A binder for this site on bacterial RNA polymerase sigma-D factor has to cover exposed hydrocarbon while accommodating the charges around it. Leucine, valine and isoleucine side chains lie on helices rich in glutamate and aspartate, and burying those acids without a polar partner is costly. All structures here are computed, and the binding changes reflect a model's assessment of predicted interfaces, with nothing measured.

The target sequence is: MLTKRQLAECWQAYKTHRDEASQEALVKAYLPLVKRTVARIKPMLPPSVEEDDLISYGLIGLLEAMDRFDQHRGVPFEAFAVQRIRGAILDGLRSMGWLPRSAYHRAKQLQDTIESLEQRLGHAPSEQELAQELCLSDDEYAHFVVESAPVTVLPLEEIMPLMERMDDGHFAEEQRRRELVEVLARAIERLPERERLVITLYFYEQLTLKEIAQILKLTEGRVCQLKAQALARLRVALKRAGW

The starting design is a 94-residue minibinder: MSEEKRERAVRRARTLFKILVDIGVDKFEEAKKNGPDPEETREEALKEFKRRSPLFLDDAKDLAETNGLDVDELIKKVKELRDEEYAKFVAAIS

Computed backbone of the complex, before any changes:
Amino acid sequence: MLTKRQLAECWQAYKTHRDEASQEALVKAYLPLVKRTVARIKPMLPPSVEEDDLISYGLIGLLEAMDRFDQHRGVPFEAFAVQRIRGAILDGLRSMGWLPRSAYHRAKQLQDTIESLEQRLGHAPSEQELAQELCLSDDEYAHFVVESAPVTVLPLEEIMPLMERMDDGHFAEEQRRRELVEVLARAIERLPERERLVITLYFYEQLTLKEIAQILKLTEGRVCQLKAQALARLRVALKRAGW
Amino acid sequence: MSEEKRERAVRRARTLFKILVDIGVDKFEEAKKNGPDPEETREEALKEFKRRSPLFLDDAKDLAETNGLDVDELIKKVKELRDEEYAKFVAAIS
Repeated sequence: MLTKRQLAECWQAYKTHRDEASQEALVKAYLPLVKRTVARIKPMLPPSVEEDDLISYGLIGLLEAMDRFDQHRGVPFEAFAVQRIRGAILDGLRSMGWLPRSAYHRAKQLQDTIESLEQRLGHAPSEQELAQELCLSDDEYAHFVVESAPVTVLPLEEIMPLMERMDDGHFAEEQRRRELVEVLARAIERLPERERLVITLYFYEQLTLKEIAQILKLTEGRVCQLKAQALARLRVALKRAGW
Repeated sequence: MSEEKRERAVRRARTLFKILVDIGVDKFEEAKKNGPDPEETREEALKEFKRRSPLFLDDAKDLAETNGLDVDELIKKVKELRDEEYAKFVAAIS
């Protein structure tokens, strides 16, 4: 692992000369960031999605981030890069057929808006700043963010009630997090078909409740009920597995 | 201008293949420690490189199209880089 000084020297060399050696050194230094980003995403995807394929897409995003990063803006490179790494992984998931076009477009719109605001403001935008830029009310923004969280299959805000009953400190441990995700994946597979479809379409496919209702030929209210029922069943299943 | 963009694309591709090799070597060495048949472990590592390397060719193609570069010329060069790094990978896990 490079020291802070060594990393700064690599950055200066890369921005001045764009040489292969500094590029390779920076990519190697930030490979753990790519791996951590993939590790957050992969367990929520079908087993057929290869982790190393996601890493390969993330590396492309990292290189793009390195070329576009402006050290004088006051945003840490890691924060800037994570968004581009996630965007590149989104592109890969779409090209592999795992991500529906509507969810992809929403995620890209949000990501582009974050990047534009960071450049104008010189810092990470707040939710209020994002909502204003997107011309959305607070309620509309909340729905937009939930439905455009493209590689996060289950948002933590909807999982957190399930976790409160487990005295939850174990999300900080990578091994326990993977065990939780495996238990959750099995529990999802055992849901009644309509509940499983709603959960999968909402969290994995990133569809809006309206889009899900159209696909399943149900009302939005019924889809909301099925989602709530599915989450309740998942809570029971996690508790039985010792979560 | 065009030559500078081409050289940048070439450097990007070489870096991507080098990292792919590094990841492959690390995974091969870890798999070897855990006791599977060494020849089978080696063959699997080589298959994984071949399976993933086309992604970087697609990236190079997209860059060429976006930047107005000669797609066939760039892809030919990137394939040469892929083959060079593949040979290094083969040697590293022999």

The binder's first helix runs along target E20, Q23, V27 and L31, while its second lies against the stretch from target E50 to I60. Each step edits the binder and is compared with the baseline, the best design up to that point.

The first step is R11->Q/R12->K. Binder R11 rests on target E20 and hydrogen-bonds to the backbone of target R18, while R12 only grazes the surface. Predicted binding is much stronger, and both edits enter the baseline. Q11 keeps the old contacts and adds a hydrogen bond to target Q23, and K12 settles against target L63. Binder R52 also trades its salt bridge for hydrogen bonds to target S56 and the D52 backbone. The smaller side chains may fit more closely, though their contributions cannot be separated.

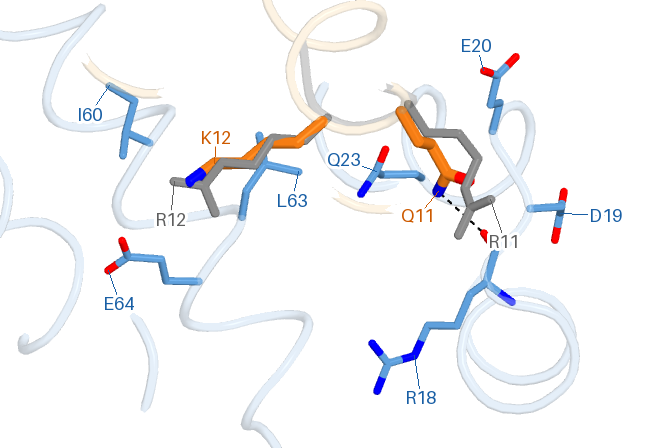
R11->Q/R12->K near target R18, E20, Q23 and L63, with old side chains gray, new ones orange and target residues blue. Only one of the repeated predictions is pictured each time, with dashes for its possible hydrogen bonds; a bond that most other predictions lack is treated as absent in the text.

Q11->Y/R52->K replaces the binder residues that hydrogen-bond to target R18 and Q23 and to target D52 and S56. The modelled interaction is essentially unchanged, so the baseline stays. Y11 only leans on target E20, and K52 forms a salt bridge with target D52, which may offset the lost hydrogen bonds.

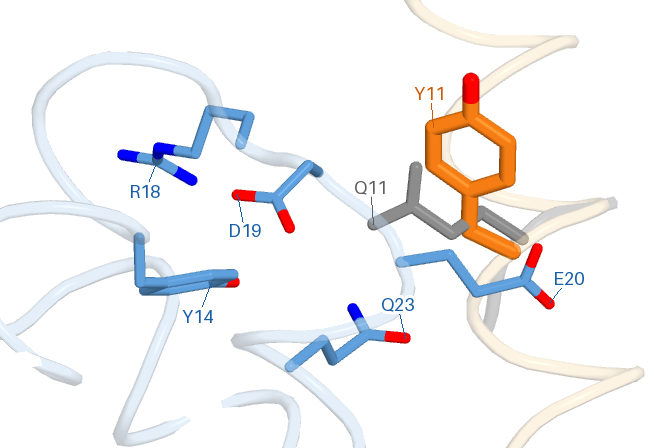
Q11->Y beside target R18, E20 and Q23.

In T15->S/R52->Y, the threonine being replaced hydrogen-bonds to target Q23 and touches E24 and V27, while the arginine holds target D52 and S56. Predicted binding is far weaker, and the pair is dropped. The model finds no reliable placement for the binder, leaving no contacts to interpret. Losing threonine's methyl group or crowding a ring against the aspartate could be responsible.

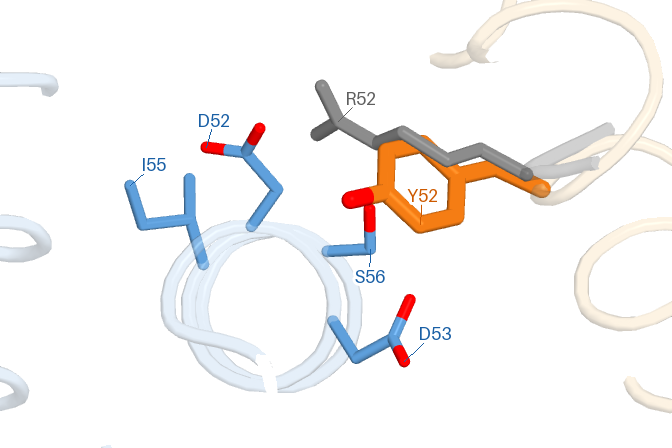
R52->Y laid onto the baseline's pose, near target D52, D53 and S56.

T15->V/D59->Y changes the same threonine along with a binder aspartate that touches target I60 and sits near the like charge of E64. The modelled interaction gets much stronger, and both edits are kept. V15 fits against target E20, Q23, E24 and V27. Y59 covers target I60 and hydrogen-bonds to E64, while binder K12 gains a salt bridge to target D67. Replacing a repelled acid with a hydrogen-bond donor plausibly helps, as may valine's extra nonpolar surface.

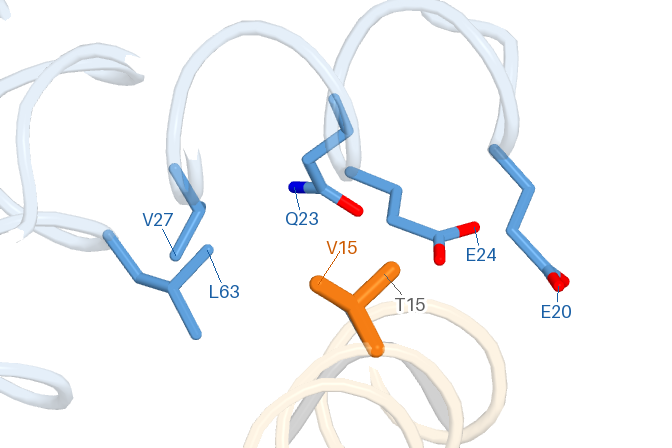
T15->V among target E20, Q23, E24 and V27.

Next comes R51->F/Y59->F. Binder R51 lies on target E50 and pairs with D53, and Y59 has its hydrogen bond to target E64. The result is much weaker predicted binding, and neither edit stays. F51 scarcely reaches target D53, F59 meets target I60 and E64 without a hydroxyl to offer, and binder R52 loses its hydrogen bonds. Presenting plain hydrocarbon to these acids is a likely cost.

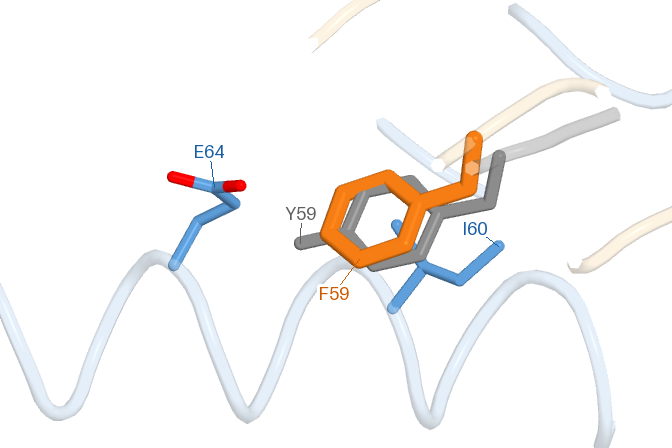
Y59->F next to target I60 and E64.

D22->Y/K27->S/L55->I alters three binder residues. D22 pairs with target K28 but lies near E24, K27 pairs with target D52, and L55 rests on target S56 and Y57. Predicted binding is stronger, and all three carry forward. Y22 lies across target K28 and L31, I55 extends its contact to target D53, and S27 has no lasting partner. Added packing and relief of the repulsion from E24 may outweigh the lost salt bridges.

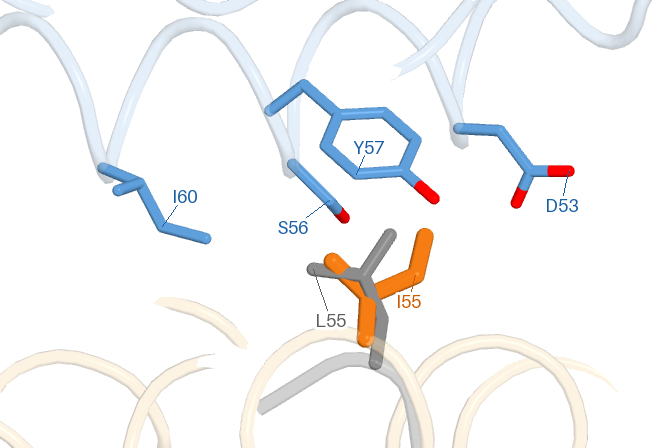
L55->I against target D53, S56 and Y57.

With Q11->K/I19->F, the edits fall on the glutamine bonded to target R18 and Q23 and on an isoleucine nestled among target V27, K28 and L59. The modelled interaction weakens sharply, and the baseline stands. K11 keeps the backbone bond but loses target Q23, F19 touches target E24 instead of L59, and binder K18 loses its salt bridge to target E20. Since the Q23 bond was lost earlier without an overall penalty, a poorly fitting ring at 19 is the likelier cause.

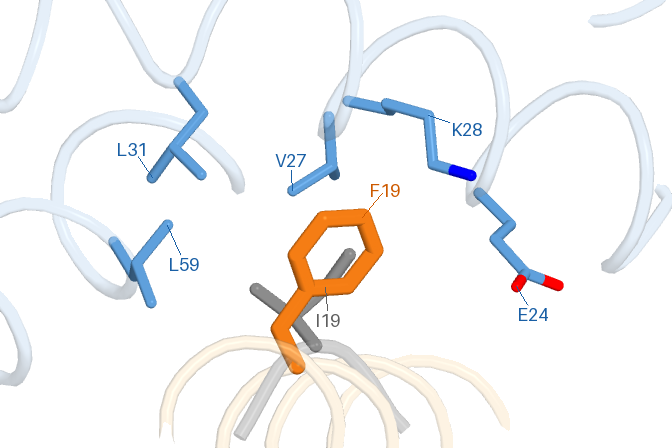
F19 from the edit I19->F, with target E24, V27, K28 and L59.

K12->A/R51->I removes two positive charges. Binder K12 now lies on target L63 and pairs with both E64 and D67, while R51 pairs with target D53. Predicted binding comes out weaker, so the edits are set aside. Both replacements make only glancing contact, and binder R52 and Y59 lose their hydrogen bonds. Alanine probably gives up too much, having neither the length to cover the leucine nor a charge for the acids.

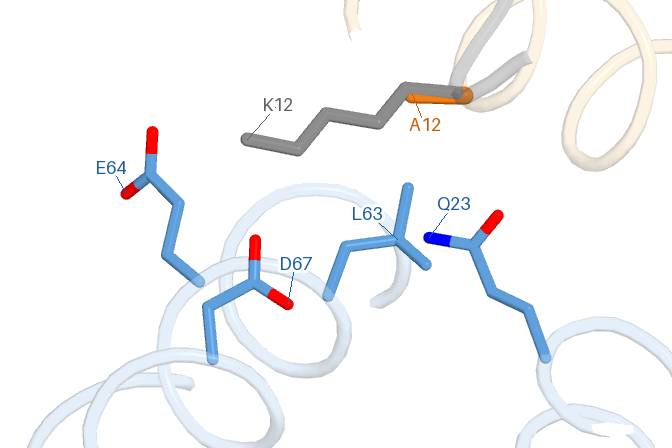
K12->A near target L63, E64 and D67.

I23->V/E48->D shortens a binder residue touching target L31 and an acid close to target D52. There is no appreciable change in predicted binding, and the baseline is retained. V23 still reaches the leucine and D48 still faces a like charge, so the chemistry is much as before.

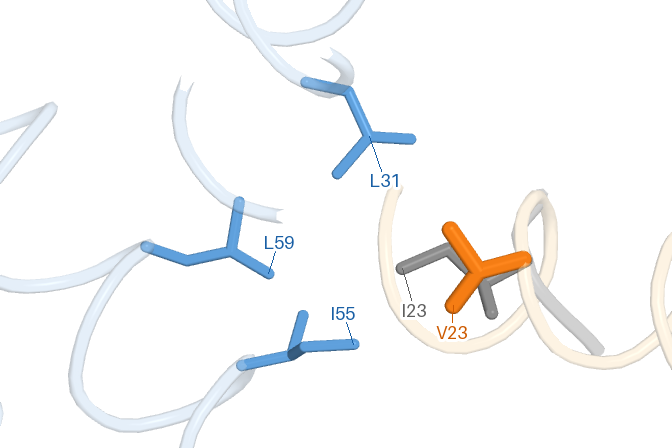
I23->V with target L31, I55 and L59.

Y22->E/E48->N/R52->N replaces the ring on target K28 and L31, the acid near target D52, and the arginine bonded to target D52 and S56. The modelled interaction holds about level, and the edits are not adopted. E22 forms a salt bridge with target K28, N48 brushes target D52, and N52 rests against that aspartate. The new charge pair and reduced repulsion may balance the lost packing and hydrogen bonds.

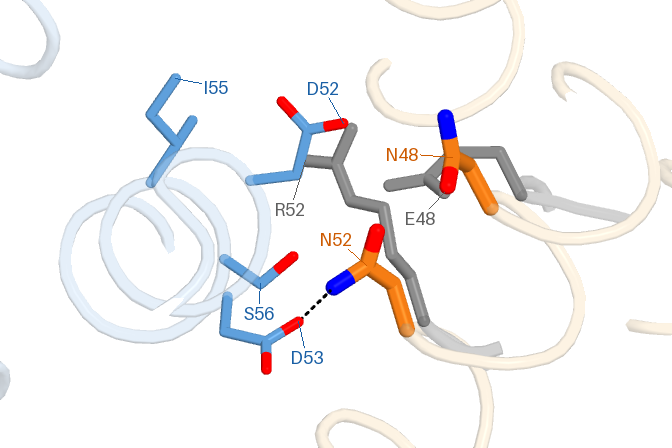
R52->N/E48->N near target D52, D53 and S56.

In I55->V/Y59->M, the binder's isoleucine starts out spanning target D53, S56 and Y57, and its tyrosine spans target I60 and E64. Predicted binding weakens, leaving the baseline in place. V55 reaches only target Y57 and M59 only target I60, while binder K12 loses its salt bridge to target E64. The second helix seems to cover too little surface, and the glutamate loses its polar partners.

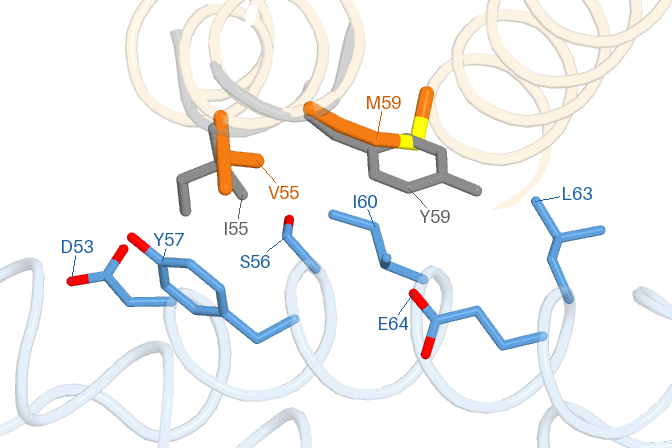
I55->V/Y59->M along target D53, S56, Y57, I60 and E64.

Q11->Y/R52->W again replaces the hydrogen-bonding residues at target R18 and Q23 and at target D52 and S56. This time predicted binding is far weaker, and the variant is discarded. No dependable complex emerges. Because Y11 was tolerated alongside K52, albeit on an earlier baseline, suspicion falls on tryptophan, which fits the result with tyrosine at 52.

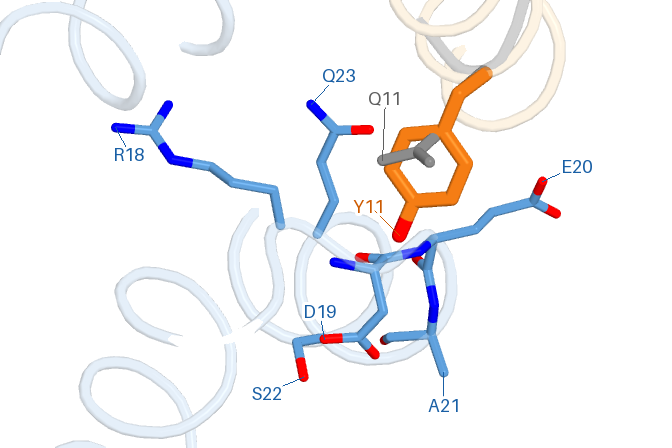
Q11->Y laid onto the baseline's pose, near target R18, E20 and Q23.

V15->K/R51->L exchanges the valine set against target E20, Q23 and E24 and the arginine paired with target D53. The modelled interaction gets much weaker, and neither edit is kept. The binder's position is too uncertain to assign contacts. Lysine may be too long for the space at 15 despite the nearby acids, though leucine at 51 could also contribute.

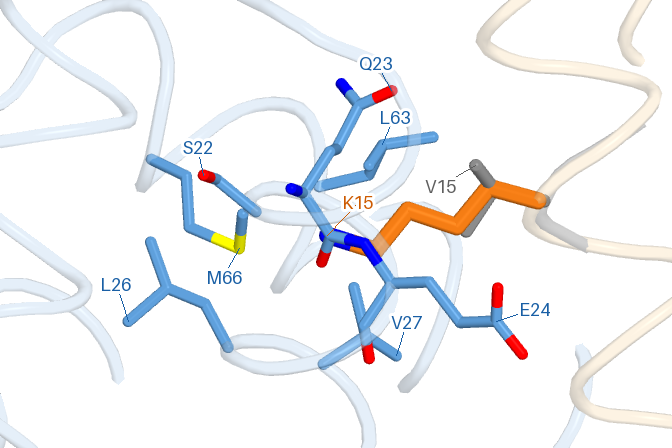
V15->K laid onto the baseline's pose, among target Q23, E24, V27 and L63.

Q11->L/Y22->F/Y59->H edits the binder's contacts with target R18 and Q23, with target K28 and L31, and with target I60 and E64. Weaker binding is predicted, and the baseline remains. L11 touches target E20 but makes no hydrogen bonds, and binder V15 loses contact with that glutamate. F22 keeps the tyrosine's partners, and H59 still bonds to target E64. The lost bonds at 11 or the smaller ring at 59 may matter, but the contacts do not settle which.

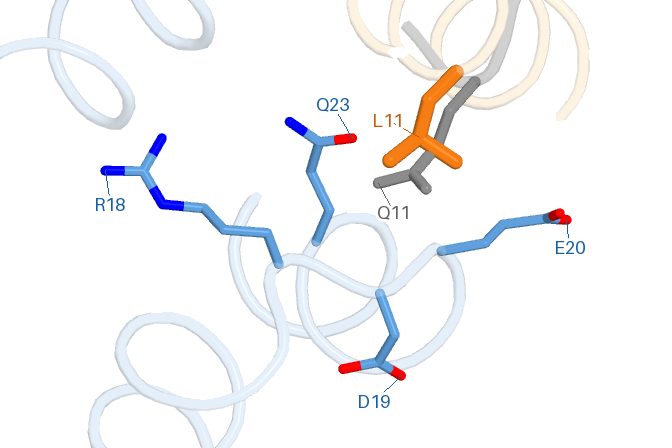
Q11->L beside target R18, E20 and Q23.

R8->N/R51->D replaces one binder arginine near the like charge of target R18 and another paired with target D53. Predicted binding stays about the same, so the baseline is unchanged. N8 grazes target D67, D51 has no consistent contact, and binder Q11 gains a hydrogen bond to the target E20 backbone. The salt bridge at 51 thus appears dispensable, at least when the repulsion at 8 is also removed.

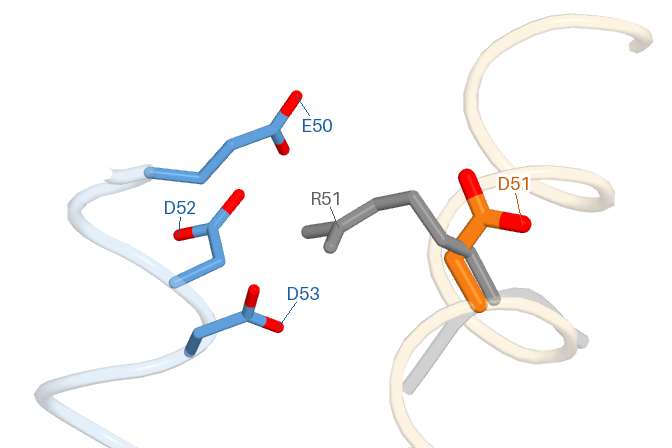
R51->D near target E50, D52 and D53.

The best design overall is the baseline from the sixth step, carrying R11->Q/R12->K/T15->V/D22->Y/K27->S/L55->I/D59->Y. Its interface is modelled with confidence, and its predicted binding is much stronger than that of the start.

Its sequence is: MSEEKRERAVQKARVLFKILVYIGVDSFEEAKKNGPDPEETREEALKEFKRRSPIFLDYAKDLAETNGLDVDELIKKVKELRDEEYAKFVAAIS

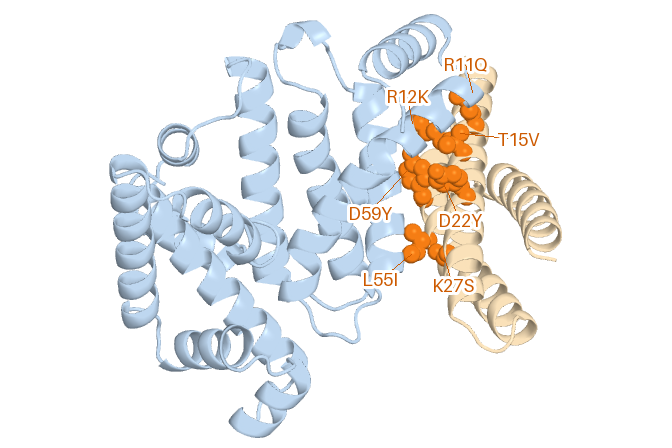
The whole final complex, with the target pale blue, the binder pale orange and side chains that differ from the start as orange spheres.

The predictions favor compact hydrophobic side chains in the middle of this site and polar reach at its edges, although every preference rests on edits made in combination. On the binder's first helix, that means V15 against target Q23 and E24, and I19 against target V27 and L59, supported by the untested L16. Binder Q11 supplies hydrogen bonds near target R18 and Q23, while K12 crosses target L63 to reach E64 and D67. On the second helix, I55 and the untested F56 cover target S56 and its neighbors, and Y59 offers both a ring for target I60 and a donor for E64.

Binder positions 22, 23 and 48 appear more forgiving, and 52 accepts arginine, lysine or asparagine. The predictions argue against aromatic rings at 19 or 52, lysine or serine at 15, and trimming 12 or 55. They also favor keeping 51 polar, since every variant with a hydrophobic residue there, beside target E50 and D53, has weaker predicted binding.